# Mutating a minibinder against acyl carrier protein

The target is avian acyl carrier protein.

Target sequence: GTARITARITARYSPDHSPVPPGPARITAQYSPVQPGSQPSTLPPLTLADIKERVLYVLKLYDKIDPEKLTAESHFMKDLGLDSLDQVEIIMAMEDEFGFEIPDGDAEKLMCPQEIVDYIADKKDIYE

Starting binder sequence: PSPEIRFYLELYERIQRLFAEIAPYLDGEEYEKFKKDYDSVTFRIAKKILRLKKEERERARRQ

A model of the two together, with the target as the first chain:
């Protein structure tokens, strides 16, 4: 209601009339604050589970996919009701997500999320 | 999208619409035959669109 509009304007110019924003509750011990130069420079290796999670995440953002029907084994055409243009858009989105190009001959063979996961894992030499 | 990509997108949509218009008049056997041809044609158009989109992306990277 009106409190939402007022809070938005007030927050830009003067926070002194609001309750003190709670200290960042998101900076708990579980989420340890990350500061420049204090985090280890090494990251965990990318795994098959990470690739699968990212592939499914991208697919859940696609308007034409019902997230409740989406599994790694869901066939884009037979199970999810998508057409060949949808596959084109999915392939382009995966290239953007993972930062490499998928040749057209390979792209046309990728008909479910698991096949995309396996393809990306093979190209990145990920076997775990 | 480029004029060429737009042309193939429009062609894809026209073929989709045509199939939807004739499908209620096809018996099961005729439907399956038309569906198979429809799938083959639309797949080829989609492959052309993918190729054109990748070429467009590649040209943009050379600038």
């Amino acid at each position: 209601g009106t409190a939402r509009i007022t809070a938005r304007i007030t927050a830009r110019y003067s926070p002194d009339h609001s309750p003190v924003p709670p200290g960042p509750a998101r900076i708990t011990a579980q989420y340890s604050p990350v500061q420049p130069g204090s985090q280890p420079s090494t990251l965990p290796p990318l795994t098959l589970a990470d690739i699968k999670e990212r592939v499914l995440y991208v697919l859940k953002l696609y308007d034409k996919i019902d997230p409740e029907k989406l599994t790694a084994e869901s066939h884009f055409m037979k199970d999810l009701g998508l057409d060949s243009l949808d596959q084109v858009e999915i392939i382009m989105a995966m290239e953007d997500e993972f930062g490499f190009e998928i040749p057209d001959g390979d792209a046309e063979k990728l008909m479910c999320p698991q096949e995309i996961v396996d393809y990306i894992a093979d190209k990145k030499d990920i076997y775990e | 999208p480029s004029p060429e990509i737009r042309f193939y997108l429009e062609l894809y949509e026209r073929i989709q619409r045509l199939f939807a218009e004739i499908a209620p008049y096809l018996d099961g056997e005729e439907y399956e035959k038309f569906k198979k041809d429809y799938d083959s044609v639309t797949f080829r158009i989609a492959k052309k669109i993918l190729r054109l989109k990748k070429e467009e992306r590649e040209r943009a990277r050379r600038q």

Every structure and binding outcome described here comes from computation rather than experiment.

## Step 1: Gln16Glu + Phe43Ile + Ala46Leu

On the binder's first helix, Gln16 hydrogen-bonds to target Asp83. On its second, Phe43 grazes the target and Ala46 rests against target Ser84. In this model, the mutations appear to leave the binder far worse at binding than the parent sequence, the best design so far, which is kept. No reliable pose emerges. Glu16 may repel Asp83, and leucine may crowd Ser84.

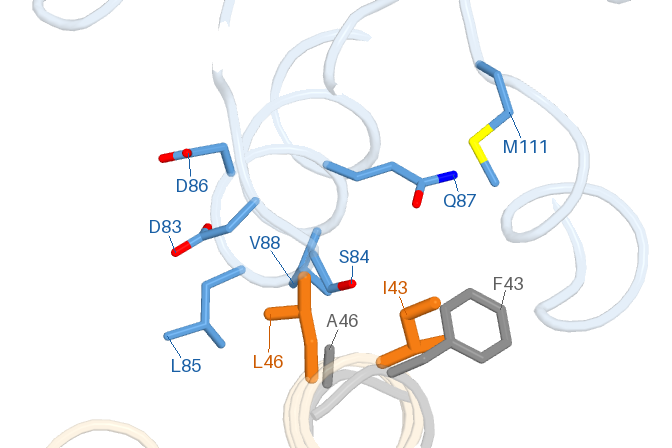
Ala46Leu and Phe43Ile overlaid on the parent pose near target Ser84 and Gln87, with old side chains gray, new ones orange and target residues blue. Here and below, any dashes link polar atoms that lie close in one sampled model; the text goes by what most predictions agree on, which may be fewer bonds.

## Step 2: Ala46Ile + Leu50Arg + Arg57Ile

Along the second helix, Ala46 touches target Ser84, Leu50 lies against target Val88, Met92 and Asp104, and Arg57 touches Met92 while pairing with target Glu95 and Asp96. If these mutations are made, the binder is predicted to bind worse, so they are dropped. Its placement becomes uncertain. Possible costs include putting a charge on a hydrophobic patch and removing two salt bridges.

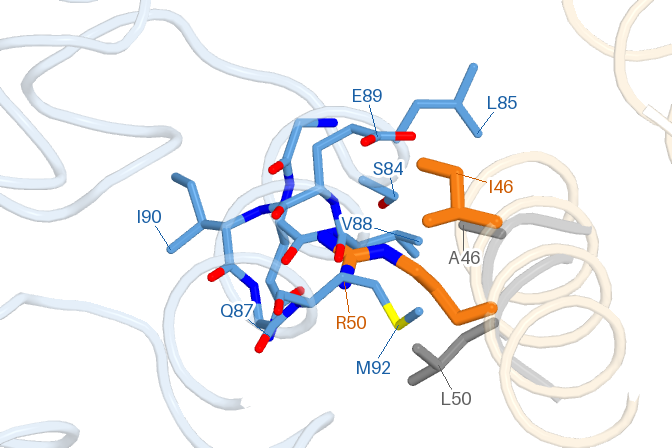
Leu50Arg and Ala46Ile overlaid on the parent pose near target Ser84, Val88 and Met92.

## Step 3: Tyr12Lys + Phe43Leu + Lys54His

Tyr12, on the first helix, covers target Asp83 and Leu85 and hydrogen-bonds to the Ser84 backbone. Phe43 makes only glancing contact. Lys54, on the second helix, forms salt bridges with target Glu95 and Asp104 and hydrogen-bonds to the Ile102 backbone. This combination greatly impairs predicted binding and is discarded. The model finds no dependable pose. Histidine, shorter and mostly neutral, probably cannot replace Lys54, though the lost tyrosine ring may also matter.

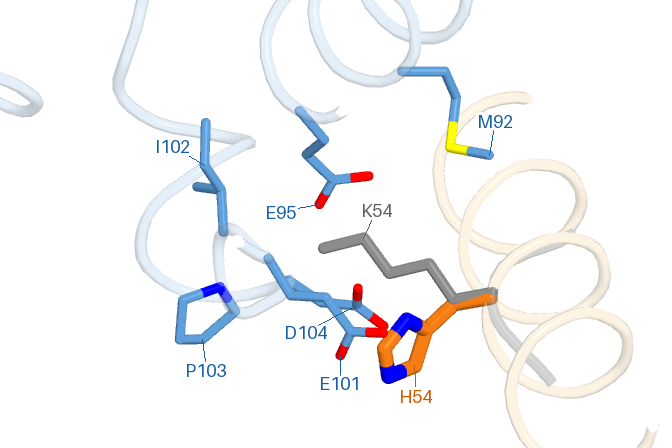
Lys54His overlaid on the parent pose near target Glu95, Ile102 and Asp104.

## Step 4: Tyr12Phe

This mutation removes only the hydroxyl of Tyr12, the residue hydrogen-bonded to the backbone of target Ser84. Predicted affinity is diminished, and the parent sequence stands. With no convincing pose to inspect, the inference is that the hydrogen bond helps anchor the first helix in this sequence.

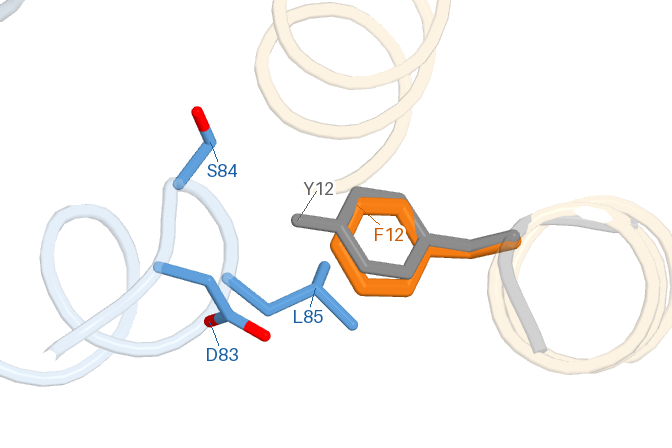
Tyr12Phe overlaid on the parent pose beside target Asp83, Ser84 and Leu85.

## Step 5: Arg44Phe + Leu50Met + Lys54Arg

Arg44, on the second helix, has no lasting target contact, while Leu50 occupies the hydrophobic patch and Lys54 bridges two target carboxylates. In this model, the binder appears about as good as before, so the parent sequence remains. Phe44 stays uninvolved, Met50 touches target Val88, Ile91, Met92 and Ala107, and Arg54 keeps lysine's partners. Binder Tyr12 adds a hydrogen bond to the target's Leu85 backbone. The interface substitutions conserve chemistry, which may explain the tie.

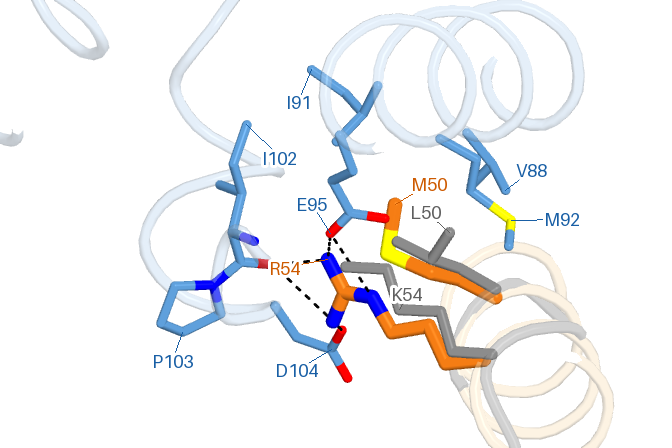
Lys54Arg and Leu50Met near target Val88, Met92, Glu95 and Asp104, with the old binder overlaid on the new pose.

## Step 6: Leu9Lys + Tyr12Phe + Gln16Lys

All three positions lie on the first helix: Leu9 touches target Leu85, Tyr12 covers target residues 83 to 85, and Gln16 hydrogen-bonds to Asp83. With these mutations, the binder is expected to bind better, and the variant becomes the parent sequence.

Lys9 still touches Leu85 and adds a salt bridge to target Glu89, Lys16 pairs with Asp83, and Phe12 lies against Asp83, Ser84 and Leu85. Elsewhere on the binder, Ile49 meets Leu85 and Glu13 sits near the like-charged Asp83. Since Tyr12Phe alone was unfavorable, the new salt bridges plausibly compensate for the missing hydroxyl, although neither lysine is tested separately.

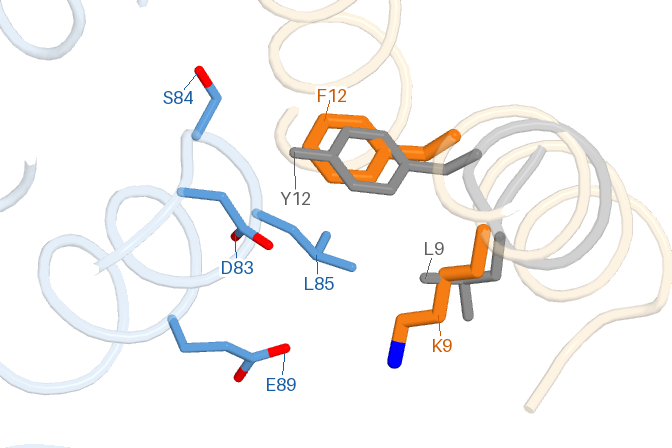
Tyr12Phe and Leu9Lys beside target Asp83, Ser84, Leu85 and Glu89.

## Step 7: Lys47Arg + Lys54His

Lys47, on the second helix, pairs with target Glu108, and Lys54 with target Glu95 and Asp104. The double mutation severely impairs modelled binding and is not kept. No reliable pose remains. Histidine at 54 is again a suspect, but arginine may share the blame.

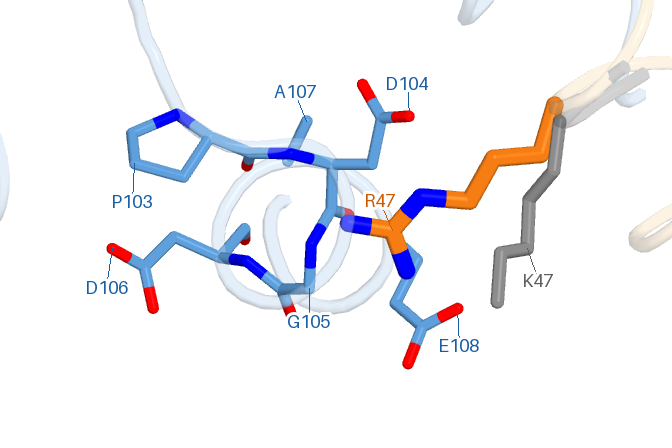
Lys47Arg overlaid on the parent pose near target Asp104 and Glu108.

## Step 8: Phe43Asp + Arg57Lys

Phe43 now rests on target Glu108 and Met111, while Arg57 touches target Met92 and pairs with Glu95 and Asp96. Predicted affinity improves, and both mutations enter the parent sequence. Asp43 hydrogen-bonds to target Ser84, and Lys57 keeps both salt bridges while leaving Met92. A small hydrogen-bond acceptor may suit position 43 better than a ring, but the two contributions cannot be separated.

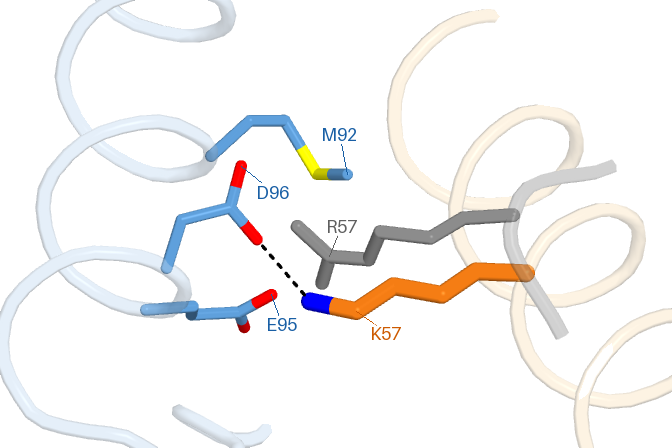
Arg57Lys beside target Met92, Glu95 and Asp96.

## Step 9: Asp43Val + Ile49Phe + Arg51Asp

On the second helix, Asp43 bonds to target Ser84, Ile49 touches target Leu85, and Arg51 pairs with target Asp104. In this model, the mutations leave the binder much worse at binding, and they are dropped. Phe49 reaches Leu85 and Val88, but Val43 only brushes Ser84, and Asp51 faces Asp104 with the same charge. Salt bridges from binder Lys53 to Glu89 and Lys57 to Glu95 also disappear. Repulsion and lost polar contacts probably outweigh the added packing.

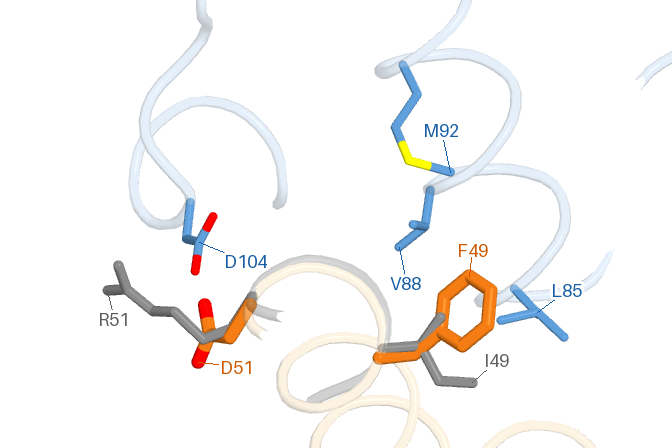
Ile49Phe and Arg51Asp near target Leu85, Val88 and Asp104.

## Step 10: Leu50Phe + Lys54Ile

Leu50 sits on target Val88 and Met92, one helical turn from Lys54 and its three polar contacts. If both are replaced, the binder is predicted to bind far worse, so the parent sequence stays. Phe50 keeps leucine's contacts and adds target Ile91, whereas Ile54 merely skims Met92. Losing lysine's network is the likelier cause.

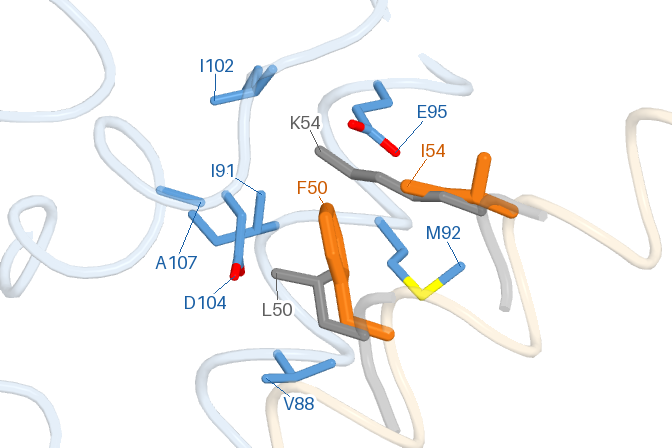
Leu50Phe and Lys54Ile near target Val88, Ile91, Met92, Glu95 and Asp104.

## Step 11: Ile15Val

Ile15, on the first helix, makes no consistent target contact. Shortening it scarcely moves predicted binding, and the mutation is not carried forward. Val15 also stays clear of the target, which probably explains the indifference.

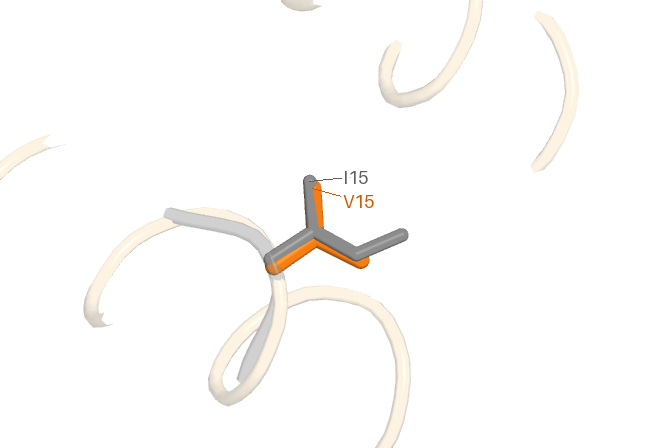
Ile15Val, with no target residue near enough to draw.

## Step 12: Ile49Ala

Ile49 lies against target Leu85. Predicted affinity is sharply diminished, and isoleucine is retained. The model can no longer place the binder with confidence. Alanine is probably too short to cover Leu85, and it may also weaken packing within the binder.

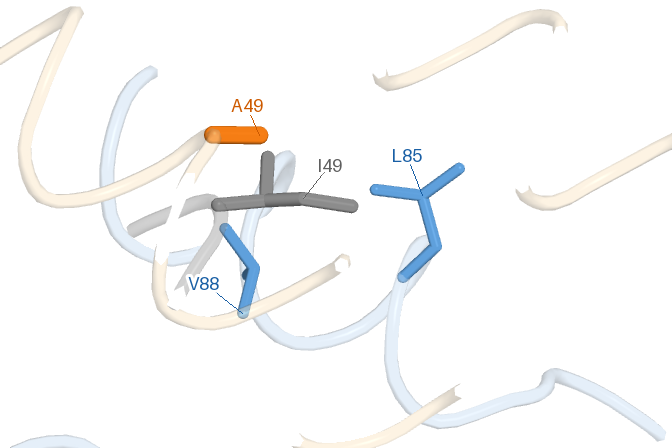
Ile49Ala near target Leu85 and Val88.

## Step 13: Lys54Arg

Lys54 engages target Glu95, Asp104 and the Ile102 backbone. In this model, arginine appears to leave the binder worse at binding, so lysine stays. Arg54 preserves all three interactions and touches target Pro103, but binder Leu50 loses contact with Asp104. These contacts do not clearly explain the decline. The same mutation was tolerated in step 5, so its effect may depend on the surrounding sequence.

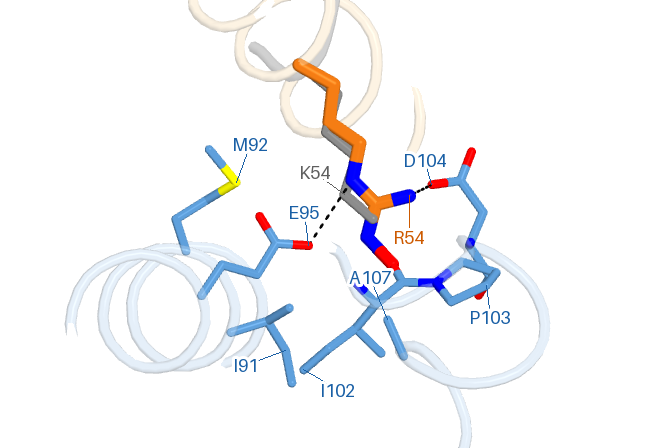
Lys54Arg among target Glu95, Ile102, Pro103 and Asp104.

## Step 14: Leu50Met

Leu50 touches target Val88, Met92 and Asp104. If methionine replaces it, the binder is expected to bind about equally well, and the parent sequence is unchanged. Met50 trades Asp104 for target Ile91, while binder Lys9 stops touching target Leu85. As in step 5, the patch seems to accept either hydrophobic side chain.

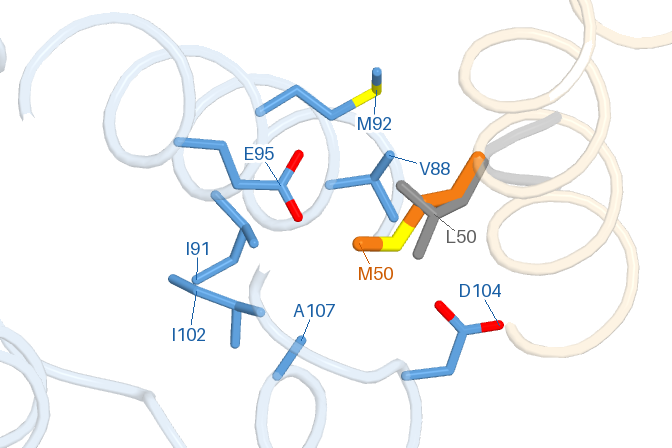
Leu50Met near target Val88, Ile91 and Met92, with the old binder overlaid on the new pose.

## Step 15: Lys9Pro + Asp43Leu + Lys54Glu

Lys9 contacts target Leu85 and Glu89, Asp43 bonds to target Ser84, and Lys54 sits between target Glu95 and Asp104. The combination greatly impairs predicted binding and is discarded. No trustworthy pose results. Proline may distort the first helix, leucine cannot make the side-chain hydrogen bond, and Glu54 would face two negative charges.

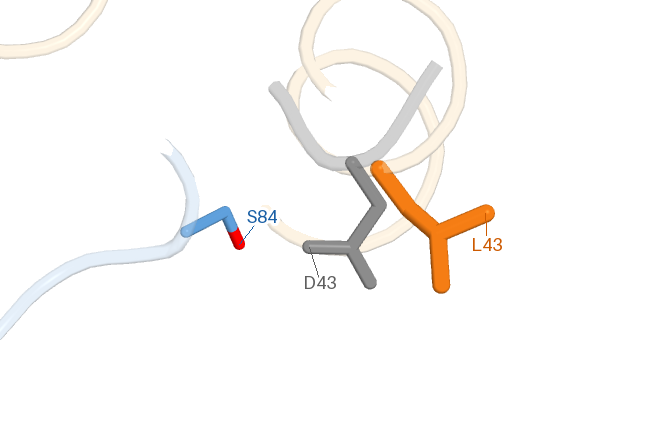
Asp43Leu overlaid on the parent pose beside target Ser84.

## Step 16: Lys9Tyr + Thr42Asn + Leu50Asn

Lys9 pairs with target Glu89, Thr42 on the second helix grazes target Ser84, and Leu50 covers target Val88 and Met92. Computed affinity is greatly diminished, so the parent sequence stands. The pose is unresolved. Tyrosine cannot form lysine's salt bridge, and polar Asn50 probably suits the hydrophobic patch poorly.

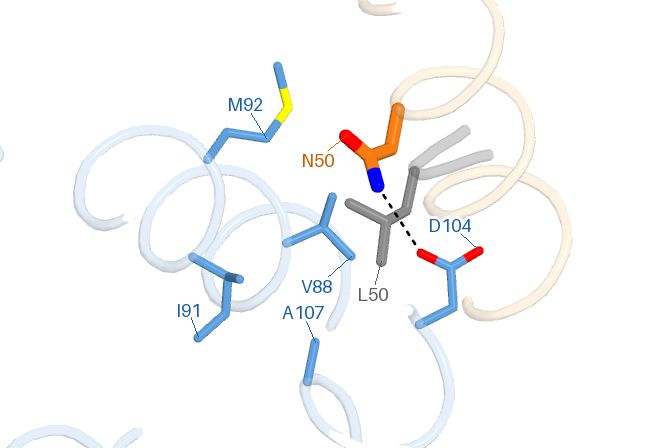
Leu50Asn near target Val88, Ile91 and Met92.

## Step 17: Ala46Ile + Lys47Arg

Ala46 rests against target Ser84, and Lys47 both touches and pairs with target Glu108. In this model, the mutations leave the binder far worse at binding, and neither is kept. Ile46 reaches target Ser84, Leu85 and Val88, but the binder shifts. Arg47 finds no stable partner, Phe12 and Asp43 lose Ser84, and binder Lys53 loses Glu89. Extra bulk at 46 may push the binder out of position, although this mutation is never tested alone.

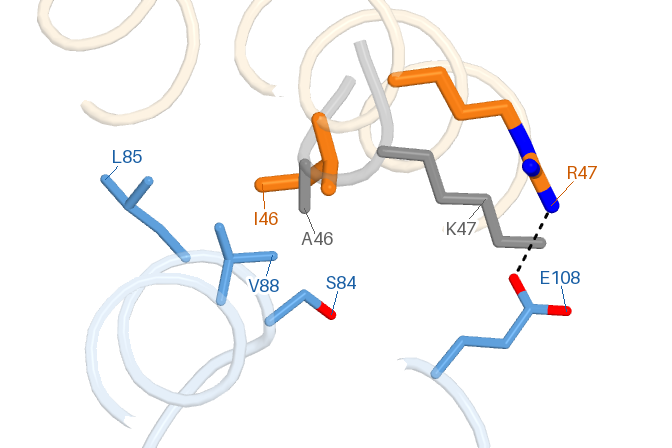
Ala46Ile and Lys47Arg near target Ser84, Leu85, Val88 and Glu108.

## Step 18: Lys53Met

Lys53, on the second helix, pairs with target Glu89 and touches target Met92. With methionine here, the binder is predicted to bind better, and the variant becomes the parent sequence. Met53 gives up the salt bridge but keeps the Met92 contact. An uncharged side chain probably suits that hydrophobic surface, while binder Lys9 still supplies a partner for Glu89.

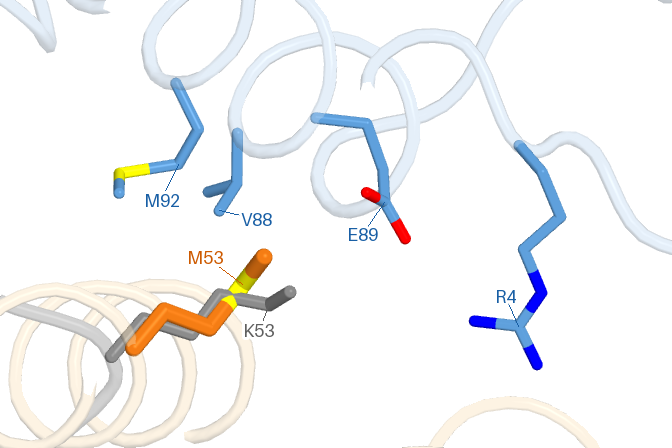
Lys53Met near target Val88, Glu89 and Met92.

## What the target favors

The best design carries Leu9Lys + Tyr12Phe + Gln16Lys + Phe43Asp + Lys53Met + Arg57Lys. It is predicted to bind far better than the starting binder, with a confidently modelled interface.

Final binder sequence: PSPEIRFYKELFERIKRLFAEIAPYLDGEEYEKFKKDYDSVTDRIAKKILRLMKEEKERARRQ

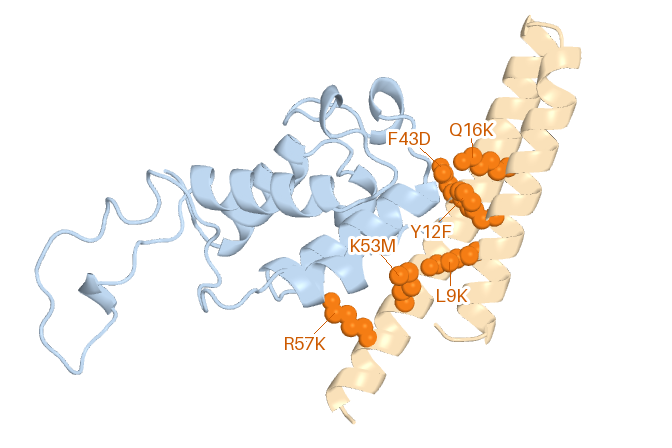
The final complex, with the target pale blue, the binder pale orange and side chains that differ from the start as orange spheres.

The predictions favor a hydrophobic center surrounded by positive charges. On the binder, Phe12 and Ile49 cover target Leu85, leucine or methionine at 50 covers Val88 and Met92, and Met53 also rests on Met92. Around them, binder lysines meet the target's acidic residues: 9 with Glu89, 16 with Asp83, 47 with Glu108, 54 with Glu95 and Asp104, and 57 with Glu95 and Asp96. Phenylalanine at 12 is favored only in the company of Lys9 and Lys16. Beside target Ser84, the preferred designs have small residues, a hydrogen-bonding Asp43 and a compact Ala46.

The clearest changes to avoid are trimming Ile49 to alanine and replacing Lys54, where even arginine gives no predicted gain. Evidence from combined mutations also argues against bulk at 46, arginine at 47, polar residues at 50, and acidic residues at 16, 51 or 54, where they would face the target's own negative charges.